# Fitting a minibinder to the NifU N-terminal domain

The site on this target, a NIF system FeS cluster assembly NifU N-terminal domain-containing protein, mixes exposed aromatic and aliphatic side chains with charged residues and loop backbone. A binder has to cover the nonpolar surface while accommodating the polar groups beside it.

Target sequence: MNTQTPWAYTETVKDHFFSPRNFLRDGENFDSDGTGVVGSPACGDVMMVAIQVRDNRVAACRWRTFGCASAIASTSMMSVMATEDGGMPLTRAKRIKPEEILERLGGLPERKFHCSVLGQEALREAVLDYEASHE

Starting minibinder, 63 residues: QKISYDELMRLVIAKFQEVKDAKDWDAFKQFARDLMKENEFSEDMQKLYLDFFSFLIKFYEKQ

The predicted pose of the binder on its target:
Amino acid sequence: MNTQTPWAYTETVKDHFFSPRNFLRDGENFDSDGTGVVGSPACGDVMMVAIQVRDNRVAACRWRTFGCASAIASTSMMSVMATEDGGMPLTRAKRIKPEEILERLGGLPERKFHCSVLGQEALREAVLDYEASHE
Amino acid sequence: QKISYDELMRLVIAKFQEVKDAKDWDAFKQFARDLMKENEFSEDMQKLYLDFFSFLIKFYEKQ
């Protein structure tokens, strides 16, 4: 370990960065039931999340980004959390907290926290978008 | 690879700011491809990051 590097990404963060789950490749079609887009054009960090809903649960969670490694890794992990075990109930998906995602990743550098919440914010917006279309 | 992913993003963002008013997206994409190739990023990561850069363009055009 380098004596000047007090912080290193966990193996889980590296795994989700180098092998992102559920990202939506350019040109790939996805019939979205709800879409959320968040980000700051001034910083160049943009996140889009699209979901499919079945039985009031997140059946699929796909995403696109222009963002830092932390945004990629956290959104990849979030997409797994949203779709595991038969899919997250929509009420839970709207309230997923950044702390839950960070715990599953084993932590992230504090200076990266701001860009690491874009996925969860976009997921909340995607669920709200779905709910607006369905009453 | 010769530069970090964070350095790659910083350089690409700077190029984006340079060309966004003229919307010279061909120059932007070519810069990004050349930068990744010259700095020896894996082909899988080049493909992934080109998808991210295409998304940035599409998002900007919708503003």
């Amino acid at each position: 370990m380098n004596t000047q590097t007090p912080w290193a990404y966990t193996e889980t963060v590296k795994d989700h960065f180098f092998s992102p789950r559920n990202f939506l490749r350019d040109g790939e079609n996805f019939d979205s039931d709800g879409t959320g887009v968040v980000g700051s054009p001034a910083c160049g960090d943009v996140m889009m999340v699209a979901i499919q809903v079945r039985d009031n649960r997140v059946a699929a969670c796909r995403w696109r980004t222009f963002g830092c490694a932390s945004a990629i890794a956290s959104t990849s992990m979030m997409s797994v959390m949203a779709t595991e075990d038969g899919g997250m109930p929509l009420t839970r998906a709207k309230r997923i907290k950044p702390e839950e995602i960070l715990e599953r990743l084993g932590g992230l550098p504090e200076r990266k926290f701001h860009c690491s919440v874009l996925g969860q914010e976009a997921l909340r917006e995607a669920v709200l978008d779905y709910e607006a279309s369905h009453e | 690879q010769k530069i970090s992913y964070d350095e790659l993003m910083r350089l690409v963002i700077a190029k984006f700011q340079e060309v966004k008013d003229a919307k010279d997206w061909d120059a932007f994409k070519q810069f990004a491809r050349d930068l990744m190739k010259e700095n020896e990023f894996s082909e899988d990561m080049q493909k992934l990051y080109l998808d991210f850069f295409s998304f940035l363009i599409k998002f900007y055009e919708k503003q």

All structures and outcomes here were computed, and none was measured.

The starting design met the target through helices 1 and 3. Each mutant was built on, and compared with, the best design so far, called the working design. Residues belong to the binder unless marked as the target's.

## Y5Q+F59I

Y5 in helix 1 lay against target F17 and F18, and F59 in helix 3 against target V37, P41 and V46. The Y5Q+F59I change was predicted to hurt binding. No reliable pose emerged, and losing either ring could have been responsible.

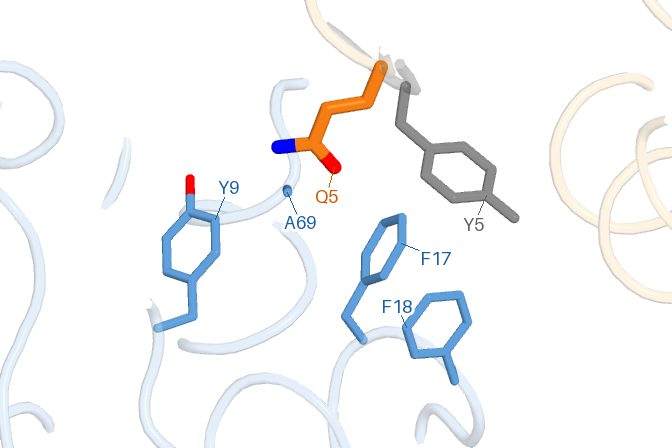
Y5Q laid onto the earlier pose near target F17 and F18, with the old side chain gray, the new one orange and target residues blue. Here and below, any dashes link polar atoms that lie close in one sampled model; the text goes by what most predictions agree on, which may be fewer bonds.

## Y5R+F52N

This mutant put a charge at Y5, beside target F17 and F18, and an amide at F52 in helix 3, which touched target T65 and I72. Binding was expected to be weaker than the working design's. Its placement was uncertain, but both polar replacements plausibly suited these largely nonpolar surfaces poorly.

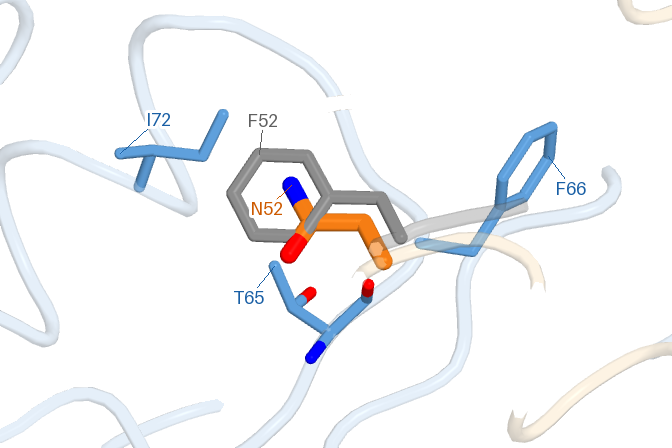
F52N overlaid on the earlier pose, with target T65, F66 and I72.

## M45I+F59V

Both edits introduced β-branched residues into helix 3, where M45 met target F17 and F18, and F59 met target V37, P41 and V46. The model suggested that M45I+F59V lowered affinity. Without a dependable structure, shorter reach and poorer helix propensity were only possible explanations.

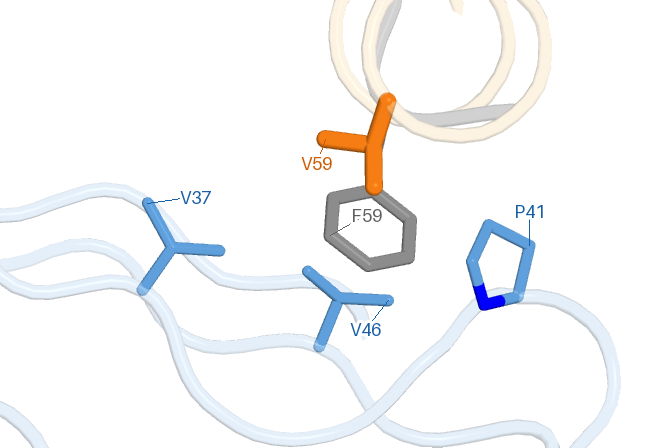
F59V with target V37, P41 and V46.

## F55D

F55 in helix 3 spanned target strand residues V46, M48, R64 and T65. Aspartate there was predicted to weaken binding. The new contacts were unresolved, but a short carboxylate probably could not replace the ring's broad packing, even with target R64 nearby.

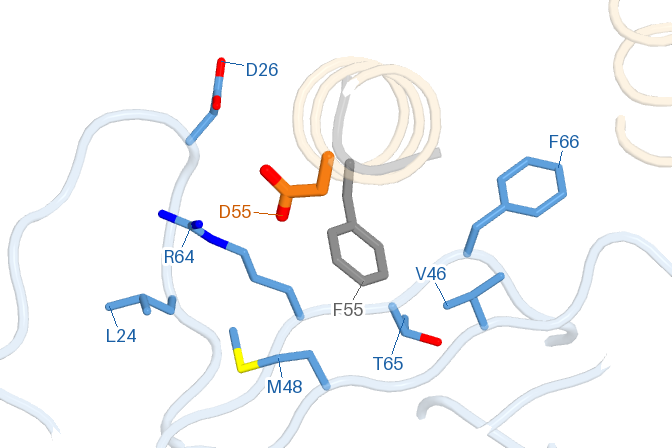
F55D overlaid on the earlier pose, with target V46, M48, R64 and T65.

## Y5W+F53Y

Two rings grew: Y5, against target F17 and F18, and F53 in helix 3, against target F66. Expected binding fell below the working design's. The complex could not be modelled with confidence, though crowding at either position was plausible.

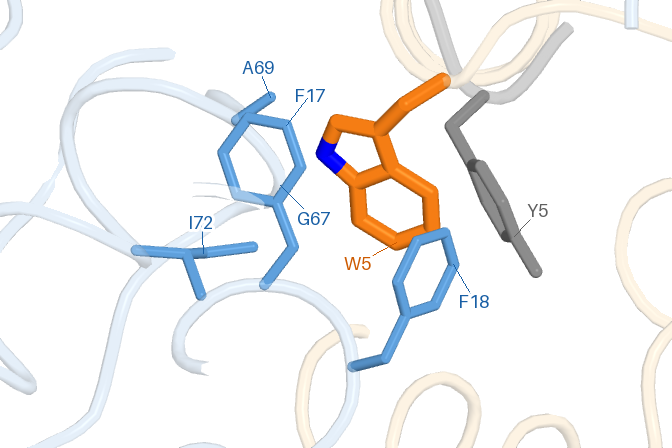
Y5W with target F17, F18, G67, A69 and I72.

## I13M

I13 in helix 1 rested on target F66. The model suggested that methionine left affinity about where it was, and the edit was not kept.

M13 still touched target F66, apparently an even hydrophobic exchange. Y5 traded target F18 for target C68, I72 and a hydrogen bond to the target's G67 backbone, while M45 lost target F17.

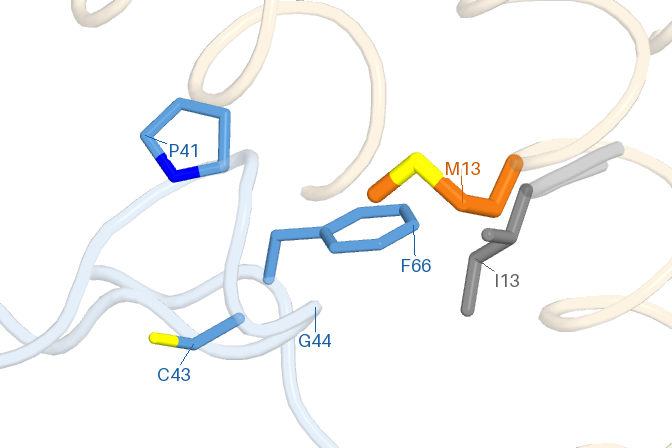
I13M with target P41, C43, G44 and F66.

## M9H+F55K

M9 in helix 1 covered target F66 and G67, while F55 covered the target's strands. The M9H+F55K change was predicted to impair binding. No trustworthy pose resulted. Lysine near target R64 may have been repelled, but histidine's effect could not be separated out.

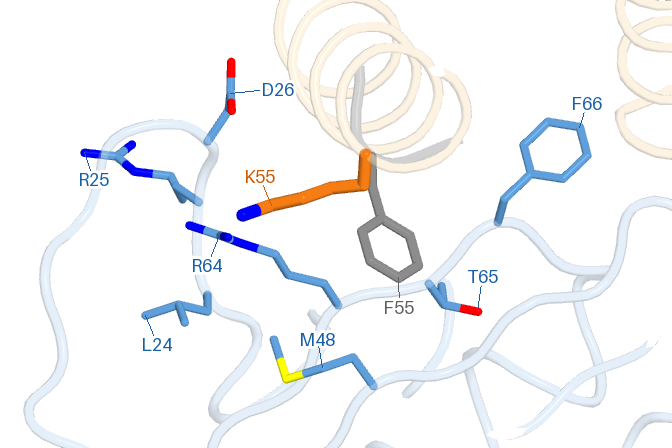
F55K overlaid on the earlier pose, with target D26, M48, R64 and T65.

## Y5L+F55L

Leucine replaced both Y5, beside target F17 and F18, and F55, over the target's strands. This mutant was expected to bind less well than the working design. Its geometry was unsettled, but the result hinted that hydrophobicity alone was insufficient at one or both positions.

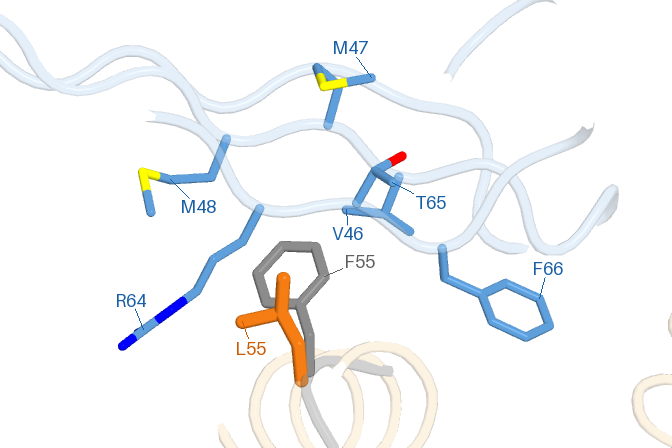
F55L overlaid on the earlier pose, with target V46, M48, R64 and T65.

## L48F

L48 in helix 3 sat against target loop residues P20 and F23. Phenylalanine left modelled affinity lower than before. The ring may have been too bulky there, although no reliable structure showed a clash.

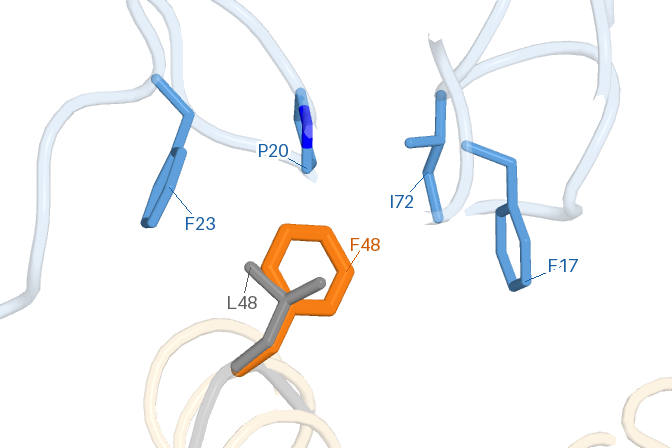
L48F overlaid on the earlier pose, with target P20 and F23.

## L48V+F59L

Two side chains shrank: L48, by target P20 and F23, and F59, by target V37, P41 and V46. The pair was predicted to hurt binding. The contacts were indeterminate, but either replacement may have fallen short of its partners.

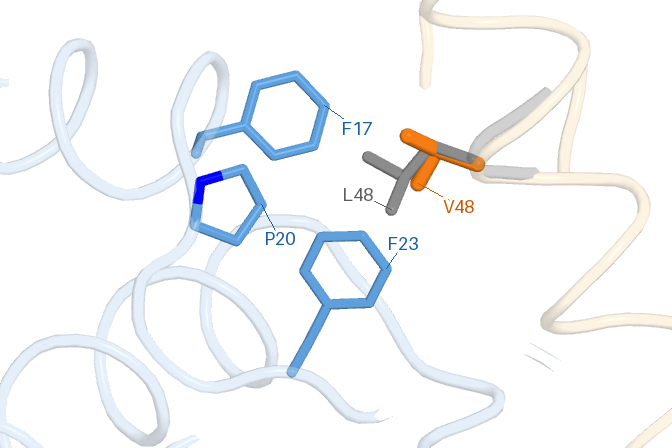
L48V overlaid on the earlier pose, with target F17, P20 and F23.

## D51Y

D51 in helix 3 touched target D26, bringing two negative charges together. With tyrosine, binding was expected to be weaker than the working design's. No clear pose explained this; the ring's bulk or the loss of the charge may have cost more than the repulsion did.

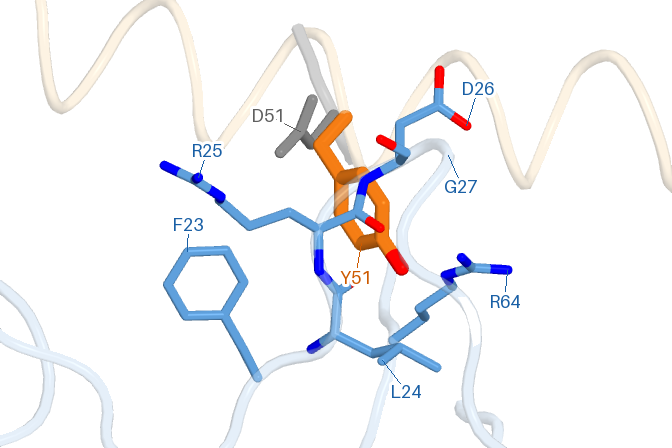
D51Y overlaid on the earlier pose, with target F23, R25 and D26.

## I13R

Arginine replaced I13, whose contact was target F66. The model suggested that I13R raised affinity, and this mutant became the working design.

R13 kept the contact with target F66 and formed a salt bridge with target D45. Y5 exchanged target F18 for target C68, A69 and a hydrogen bond to the target's G67 backbone, and M45 lost target F17. Since I13M had caused a similar shift without predicted benefit, the salt bridge was the likelier cause. Arginine's long stem can lie along a ring while its tip reaches an acid.

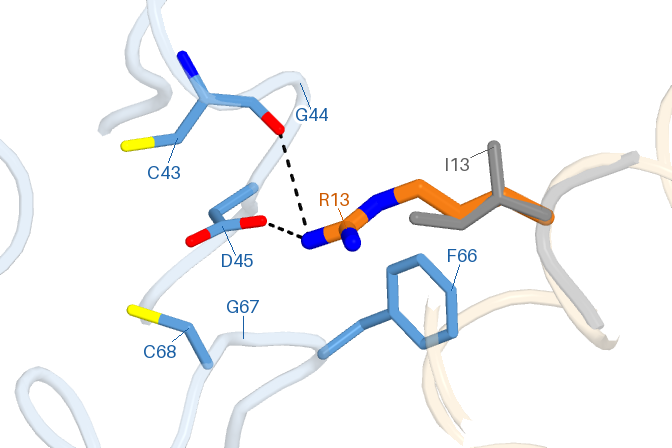
I13R with target G44, D45 and F66.

## Y49W

Y49 in helix 3 contacted target F17. Tryptophan was predicted to hurt binding severely. The mutant could not be placed reliably, so a poor fit of the larger indole, or loss of the hydroxyl, remained conjecture.

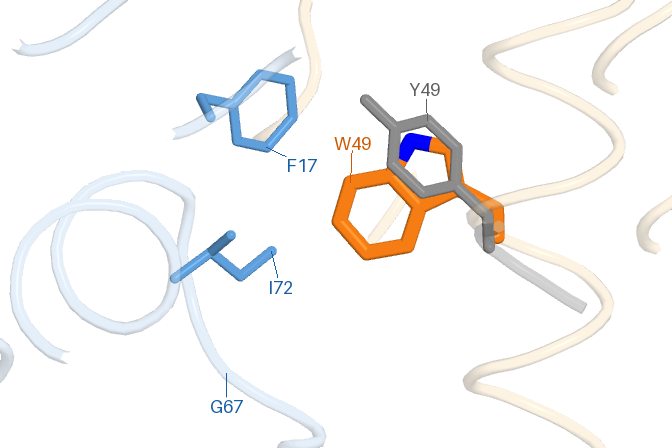
Y49W with target F17, G67 and I72.

## D51A+F55M

In the working design, D51 touched target F23 and D26 and formed a salt bridge with target R25, while F55 still covered the target's strands. For D51A+F55M, expected binding was far weaker. No dependable pose emerged, and losing the ion pair, the flat ring or both could have accounted for the drop.

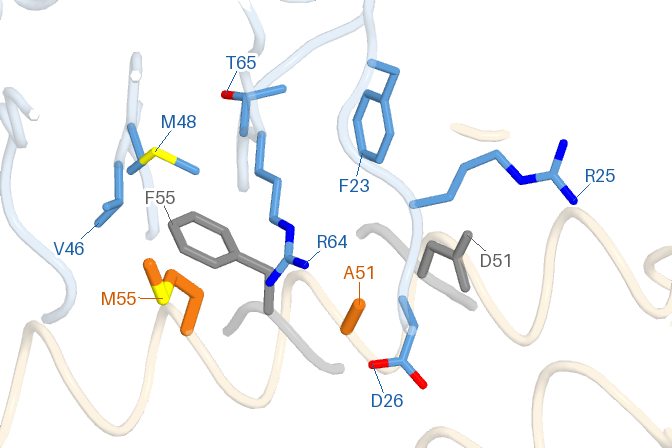
D51A+F55M with target R25, D26, V46, M48 and R64.

## F52M+F59M

Methionine replaced F52, then against target F23, T65 and I72, and F59, then against target V37 and V46. Modelled affinity rose, and both edits were carried forward.

M52 retained its partners, and M59 added target P41. Y60 also reached target P41, although K58 came near the like charge of target R64. Long, flexible side chains may have settled more closely than the rings while keeping a nonpolar reach that the earlier replacements lacked. Neither edit was tested alone.

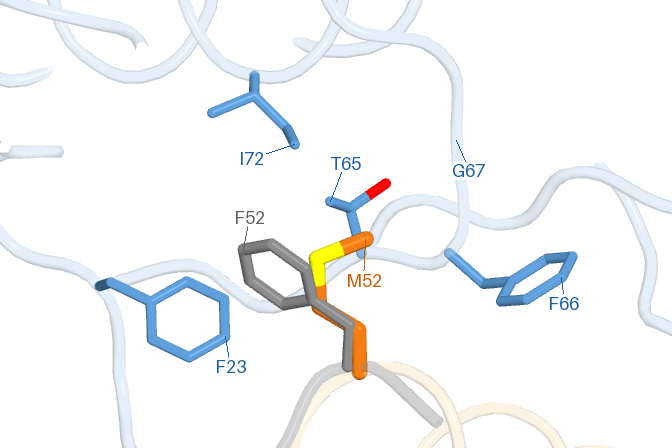
F52M with target F23, T65 and I72.

## F55D with M52 and M59 in place

Now flanked by methionines, F55 still lay over target V46, M48, R64 and T65. Aspartate was predicted to damage binding greatly. The pose was again uncertain, and the methionines apparently could not compensate for the missing ring.

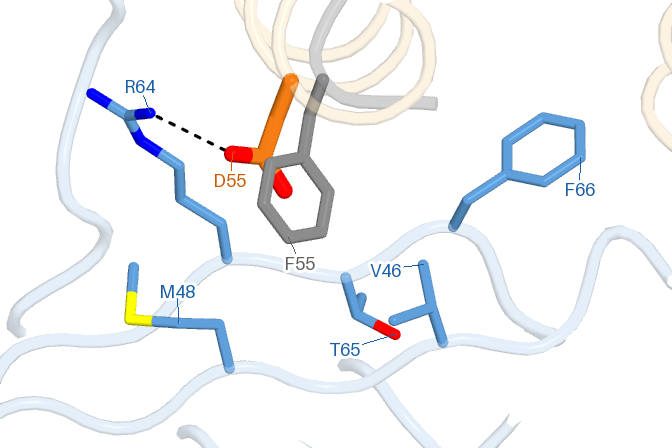
F55D with target V46, M48, R64 and T65.

## F53V

F53 leaned on target F66. For the valine mutant, binding was expected to be far stronger than the working design's, and the edit was kept.

V53 still touched target F66. F16 in helix 1 gained target A42 and G44, M45 regained target F17, and the charge of D51 was no longer close to that of target D26. R13 lost its contact with target F66. These scattered changes suggested that a smaller side chain let both helices seat better.

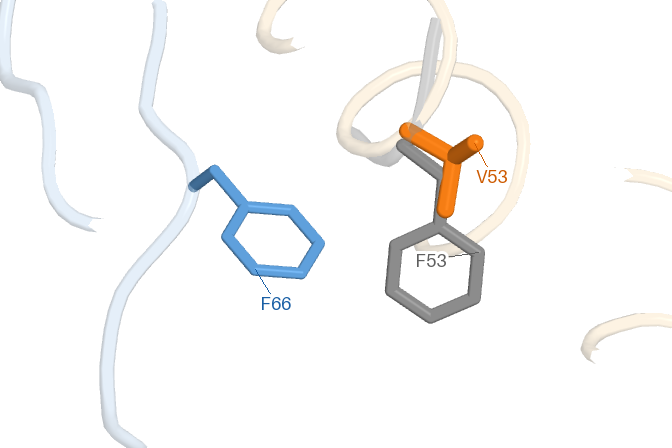
F53V with target F66.

## M52G

M52 filled the space among target F23, T65, F66 and I72. The model suggested that glycine lowered affinity, so methionine stayed.

G52 only grazed target T65 and F66. Y5 lost its hydrogen bond to the target's G67 backbone, and Y49 lost contact with target F66. Removing the side chain probably left a cavity and may have loosened helix 3.

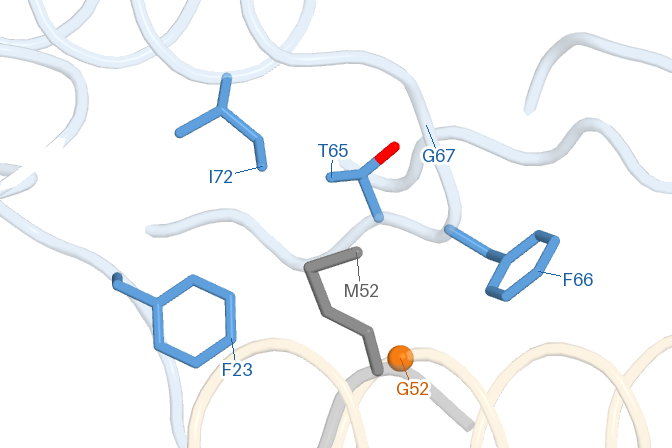
M52G with target F23, T65, F66 and I72.

## F55Y

This edit added a hydroxyl to the ring covering target V46, M48, R64 and T65. It was predicted to hurt binding and was not kept.

Y55 held the same partners, but M59 lost target V37, and D51 again approached the negative charge of target D26. Accommodating the hydroxyl may have nudged helix 3 out of place.

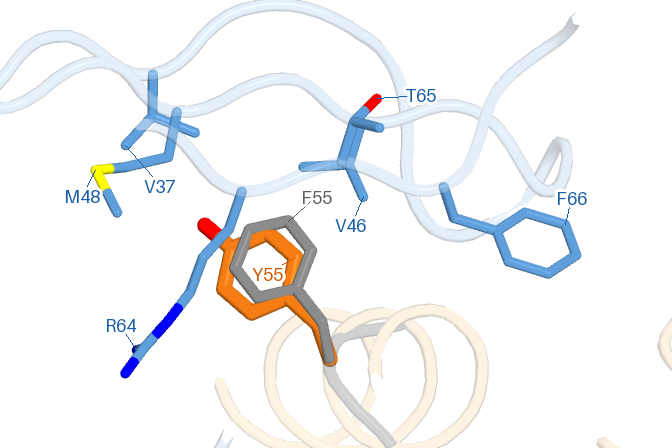
F55Y with target V37, V46, M48, R64 and T65.

## I13R+F52M+F53V+F59M

The best design overall combined these four edits and was predicted to bind far better than the start, with a confidently modelled interface.

Final sequence: QKISYDELMRLVRAKFQEVKDAKDWDAFKQFARDLMKENEFSEDMQKLYLDMVSFLIKMYEKQ

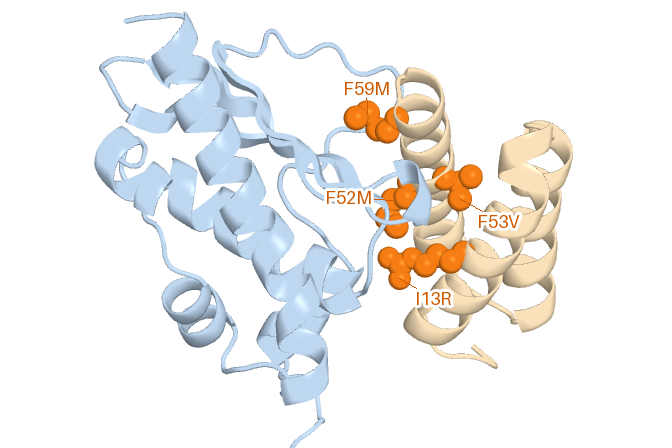
The whole final complex, with the target pale blue, the binder pale orange and side chains that differ from the start as orange spheres.

## What the predictions favored

The predictions favored a nonpolar face around target F66, formed by M9, V12, Y49, M52, V53 and L56. Position 53 did best with compact valine. Long, flexible hydrophobic side chains were favored as a pair at 52 and 59, facing target F23 and I72 and target V37, P41 and V46, respectively. Over the target's strands, position 55 preferred phenylalanine: aspartate and tyrosine each ranked lower alone, as did lysine, leucine and methionine in double mutants.

Around this face, the favored design matched charges, pairing R13 with target D45, D6 with target K112 and K58 with target D26, though only position 13 was varied. Y5, D6, R13, Q17 and K20 also made hydrogen bonds to the target's backbone.

The predictions argued against larger rings at 48 and 49, tyrosine at 51, glycine at 52 and charge at 55. They also supported keeping Y5 and M45 beside target F17, and M9 beside target F66, but less firmly, because those positions were only ever edited alongside another.